Designing a nanobody against a clostridial HPt domain protein

The target is an HPt (histidine phosphotransfer) domain-containing protein from Clostridia, and the sequence used here may be just one domain of it. The site is a mostly helical surface that mixes hydrophobic side chains with charged ones, mainly acidic.

Target sequence: MEMCGAEKRRGHGRSGKSMNIAEFYQSLGVNVNDVLNRLRNEGLIKKYLLKFAEDSSFSDLEKAISEKNYQNAFRAAHTIKGICLNLELRSLSGPSVELTELLRSGAPQEDILVNAFREFAAVYRDVVEKLAELK

Starting nanobody: QVKLEESGGGLVQAGRSLRLSCAASEHIDSFRLIGWFRQAPGKERESVAVIFKSGGSMSYADSVKGRFTISRDNAKKTLYLQMNSLKPEDTAVYYCAAGKTPDITDFSWGQGTQVTVSS

Residues are numbered sequentially along each chain, not by an antibody scheme. Every structure and every effect on binding here is computed rather than measured. Each trial makes a swap in the current lead, the best design so far, beginning with the starting nanobody.

1. Binder Leu33, in CDR1, rests against target Ile112. What does Leu33→Ile do? Prediction: computed binding goes down sharply, and the variant cannot be placed reliably on the target. The two side chains are equal in size, so shape probably matters: isoleucine branches closer to the backbone.

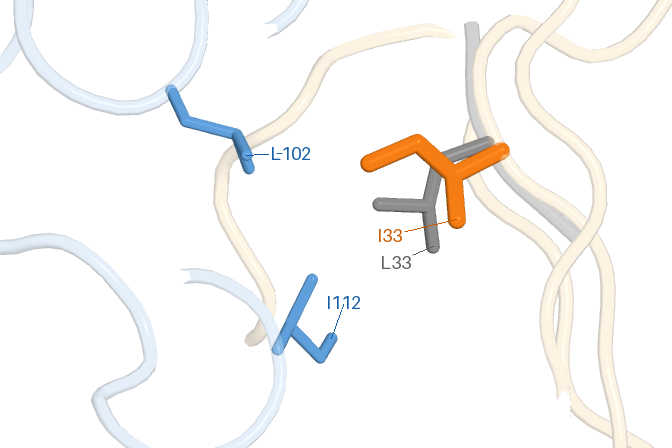
Leu33→Ile is shown with the old side chain in gray, the new one in orange, and target Leu102 and Ile112 in blue. The close-ups each come from a single predicted structure, whose polar contacts are dashed; the discussion ignores those that don't recur across predictions.

2. What follows from Pro102→Ser, where the binder's CDR3 proline lies against target Glu101 and Leu102? Prediction: the swap is expected to hurt badly. No dependable arrangement of the complex emerges. Serine offers less nonpolar surface and more backbone freedom, which may loosen both the contact and the loop.

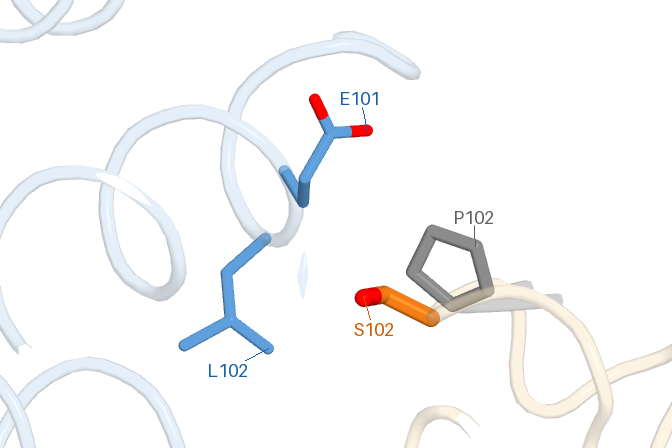
Pro102→Ser is shown with target Glu101 and Leu102.

3. Binder Arg32, in CDR1, forms a salt bridge with target Glu98 and leans on Glu101. How does Arg32→Pro fare? Prediction: computed binding drops steeply, leaving the binder's position uncertain. Proline probably lacks the reach for this patch and may also bend the loop.

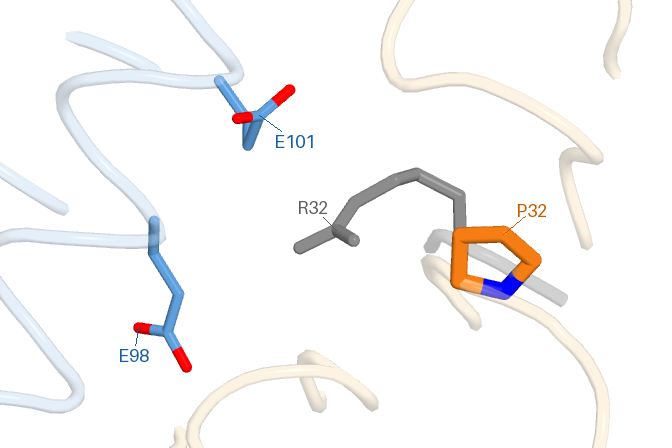
Arg32→Pro appears beside target Glu98 and Glu101.

4. Binder Ser54, in CDR2, sits against target Glu98 and shares a backbone hydrogen bond with it. What is the effect of Ser54→Arg? Prediction: computed binding goes far down, with no trustworthy placement. A positive charge might suit this acidic area, but arginine may be too bulky for so close an approach.

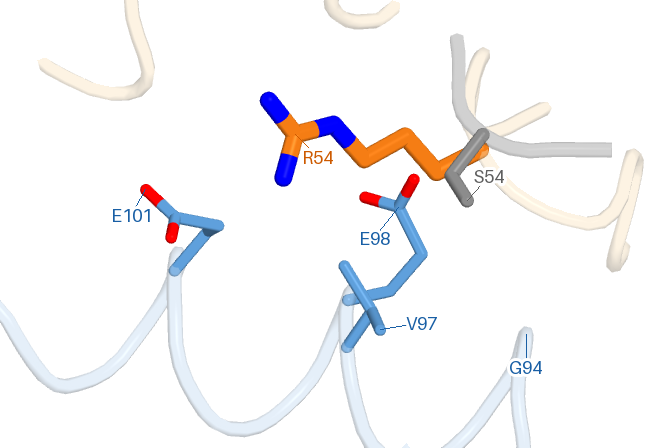
Ser54→Arg is drawn with target Gly94, Val97, Glu98 and Glu101.

5. Binder Lys53, in CDR2, only grazes target Glu98. What happens with Lys53→Asn? Prediction: it is expected to hurt greatly, and the complex is no longer well defined. So slight a contact does not explain the loss. Lysine may support the loop or attract the acidic surface from a distance.

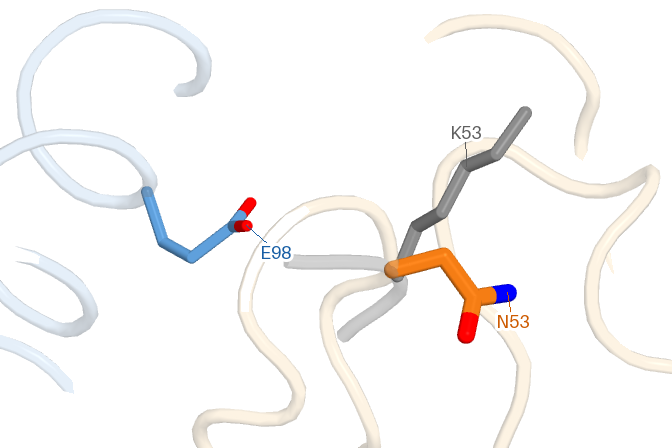
Lys53→Asn is shown near target Glu98.

6. How does Leu33→Gly turn out, at the binder position that meets target Ile112? Prediction: computed binding falls heavily. The binder finds no convincing seat on the target. Glycine removes the side chain, and together with the isoleucine result this suggests that both the bulk and the shape of leucine count.

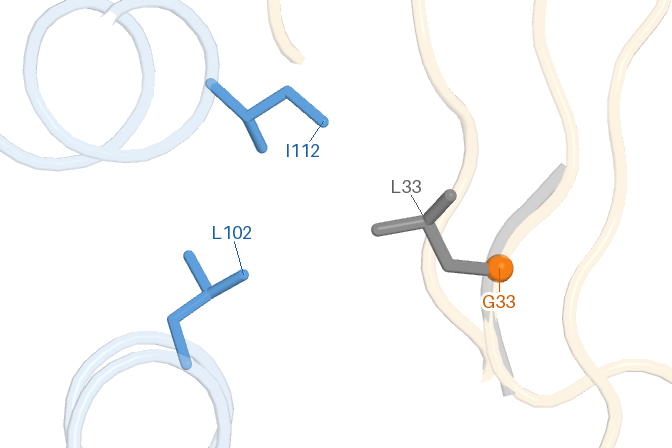
Leu33→Gly is overlaid on the earlier design's pose, with target Leu102 and Ile112.

7. What does Arg32→Lys do to the binder, whose arginine pairs with target Glu98 and touches Glu101? Prediction: computed binding goes down, though less than with proline. The new contacts are too uncertain to read. Positive charge alone seems insufficient, and arginine's broad, flat end may matter.

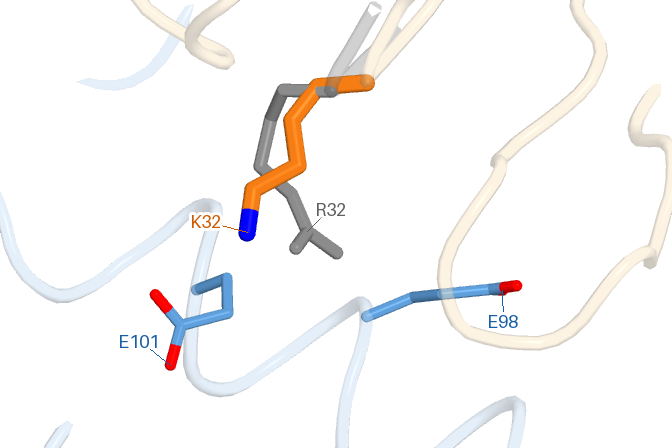
Arg32→Lys appears with target Glu98 and Glu101.

8. Binder Met58, in CDR2, just brushes target Glu119. What comes of Met58→Thr? Prediction: computed binding goes up, and this variant becomes the current lead. Thr58 is equally peripheral, but binder Ser54 gains a further hydrogen bond to target Glu98, and binder Phe107 now meets target Ile112. The benefit looks indirect, perhaps because β-branched threonine steadies the local backbone.

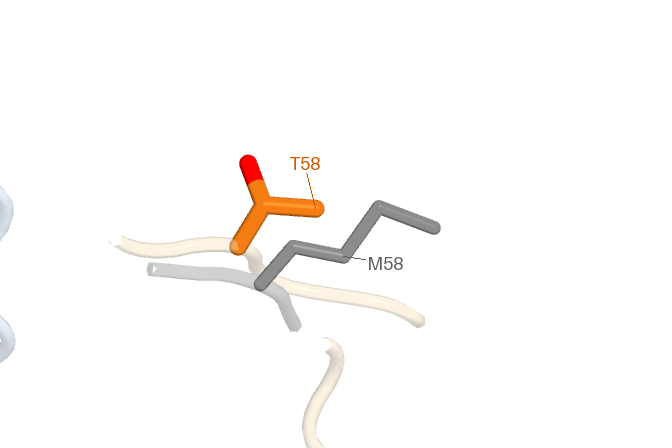
Met58→Thr is shown with no target residue close enough to draw.

9. How does Lys53→Tyr fare, given the binder lysine's faint contact with target Glu98? Prediction: computed binding goes down a long way. Tyr53 also hardly reaches Glu98, and binder Ser54 loses its backbone hydrogen bond to that residue. As with asparagine, the cause may be a disturbed loop or the missing positive charge.

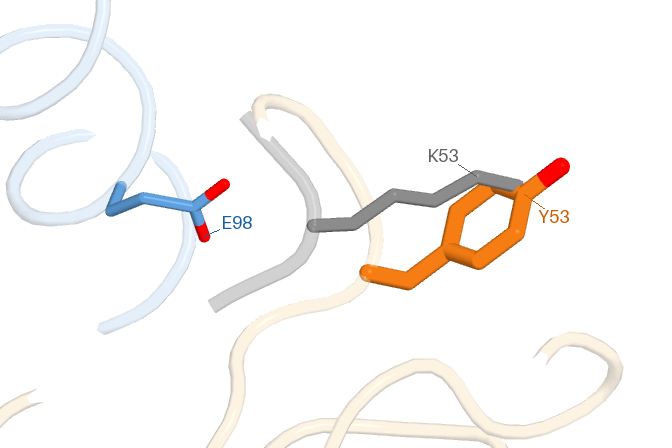
Lys53→Tyr is drawn beside target Glu98.

10. Binder Ile104, in CDR3, lies against Gln109 in a target loop. What does Ile104→Val do? Prediction: computed binding is essentially unchanged, and the current lead keeps isoleucine. Valine only skims Gln109, which suggests that isoleucine's extra carbon contributes little.

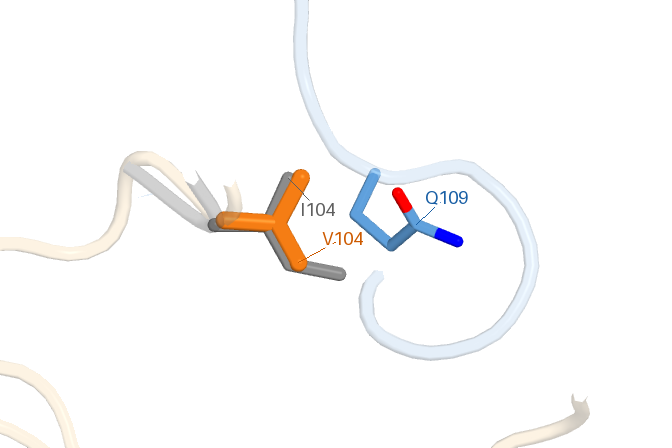
Ile104→Val is shown with target Gln109.

11. In the current lead, binder Arg32 still has its salt bridge to target Glu98. What follows from Arg32→Gln? Prediction: the swap is expected to hurt severely. Gln32 makes no lasting contact with the target. Hydrogen bonding to target Glu98 shifts from binder Ser54 to Gly56 and Ser57, and binder Phe52 leaves target Ala116. Glutamine seems to grip too little, letting CDR2 slip.

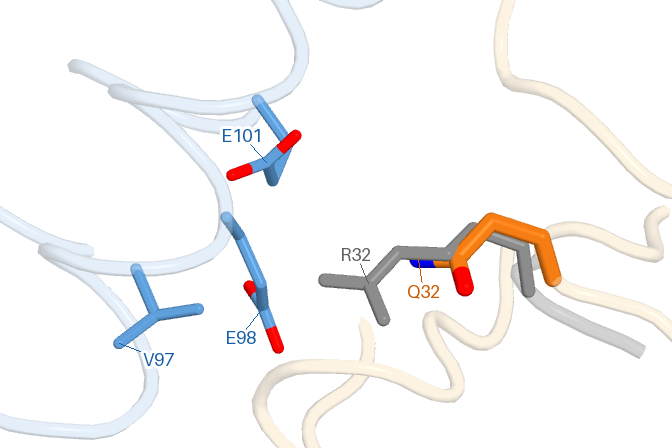
Arg32→Gln appears with target Val97, Glu98 and Glu101.

12. What happens with Ile104→Leu, where the binder touches target Gln109? Prediction: computed binding plunges, and no reliable complex is found. Isoleucine and the tolerated valine both branch at the β-carbon, unlike leucine, so that shape may be what holds CDR3 in place.

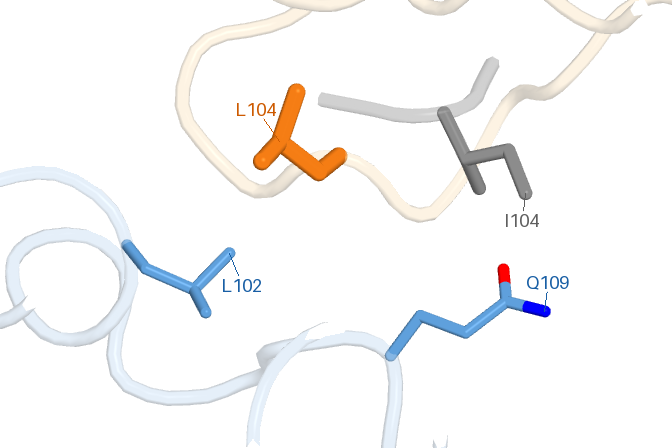
Ile104→Leu is drawn with target Leu102 and Gln109.

13. Binder Ser59, in CDR2, nestles against target Asn115. How does Ser59→Asp turn out? Prediction: computed binding goes down strongly, with the binder's placement unresolved. A plausible cause is repulsion between the new negative charge and target Asp111 and Glu119.

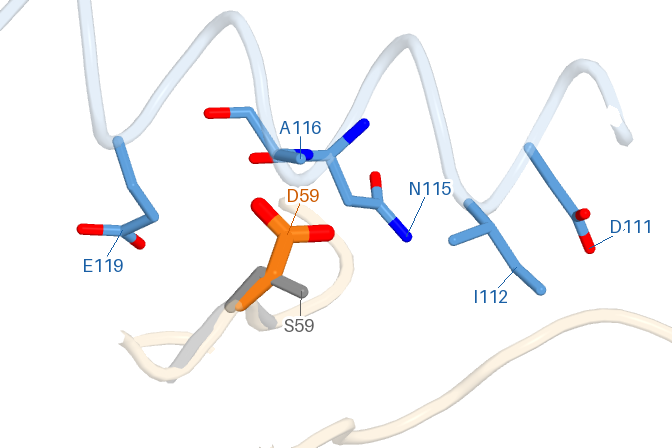
Ser59→Asp is overlaid on the earlier design's pose, with target Asp111, Ile112, Asn115, Ala116 and Glu119.

14. What is the effect of Arg32→Phe, replacing the binder residue that forms a salt bridge with target Glu98? Prediction: it is expected to help, and it joins Thr58 in the current lead. Phe32 lies against target Glu101 and Leu102. Binder Ser57 takes over hydrogen bonding to target Glu98 from Ser54, while binder Phe52 loses touch with target Ile112. Set beside proline, lysine and glutamine, this suggests that a large, flat side chain matters more here than charge.

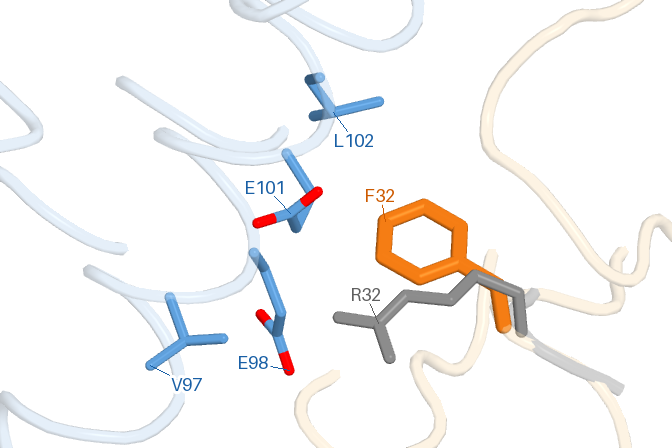
Arg32→Phe is shown with target Val97, Glu98, Glu101 and Leu102.

15. Binder Ser57, in CDR2, now has a hydrogen bond to target Glu98. What does Ser57→Phe do? Prediction: computed binding goes up, and the swap is kept. The ring gives up that bond but spreads across target Pro95, Glu98, Ala116 and Glu119, and binder Ser54 regains its backbone hydrogen bond to Glu98. The gain probably comes from covering nonpolar surface, including the carbon stems of the glutamates.

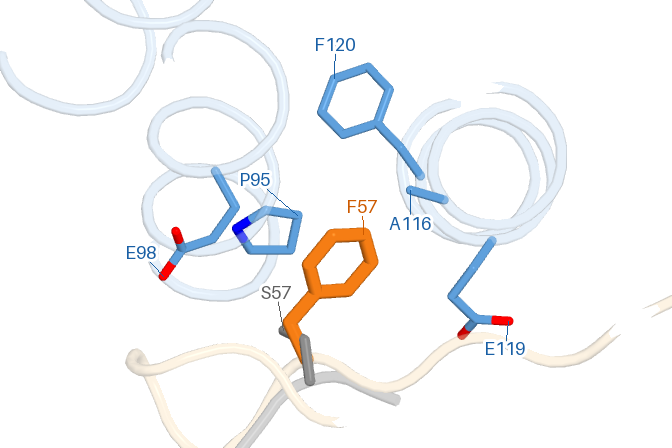
Ser57→Phe appears with target Pro95, Glu98, Ala116, Glu119 and Phe120.

The best design overall carries Arg32→Phe + Ser57→Phe + Met58→Thr. Its predicted binding is far better than that of the starting nanobody, and its interface is modelled with confidence.

Final nanobody: QVKLEESGGGLVQAGRSLRLSCAASEHIDSFFLIGWFRQAPGKERESVAVIFKSGGFTSYADSVKGRFTISRDNAKKTLYLQMNSLKPEDTAVYYCAAGKTPDITDFSWGQGTQVTVSS

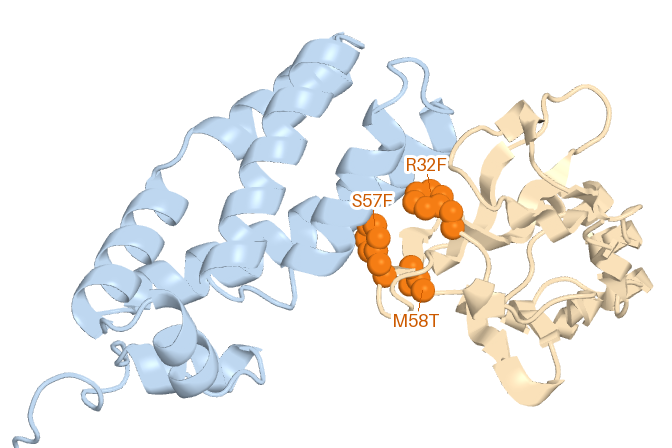
The whole final complex shows the target in pale blue and the binder in pale orange, with side chains that differ from the start as orange spheres.

What does this target want from a binder? The predictions favor aromatic rings laid over its helices: binder Phe32 on target Glu98, Glu101 and Leu102, binder Phe52 on target Glu98, Leu102 and Ala116, and binder Phe57 spanning target Pro95 and Glu119. Binder Leu33, Phe37 and Phe107 gather around target Ile112. The binder's framework adds salt bridges from Asp62 to target Arg118 and from Lys65 to target Glu119, plus a backbone hydrogen bond between Ser47 and target Asp111. No trial tests the framework residues, Phe52 or Phe107, so their value is inferred from contacts alone.

Elsewhere on the binder, the predictions favor keeping Lys53 and Pro102, small neutral serines at 54 and 59, threonine at 58, and isoleucine or valine at 104. They argue against proline, lysine or glutamine at 32, removing or reshaping the leucine side chain at 33, asparagine or tyrosine at 53, bulky arginine at 54, acidic aspartate at 59, and leucine at 104.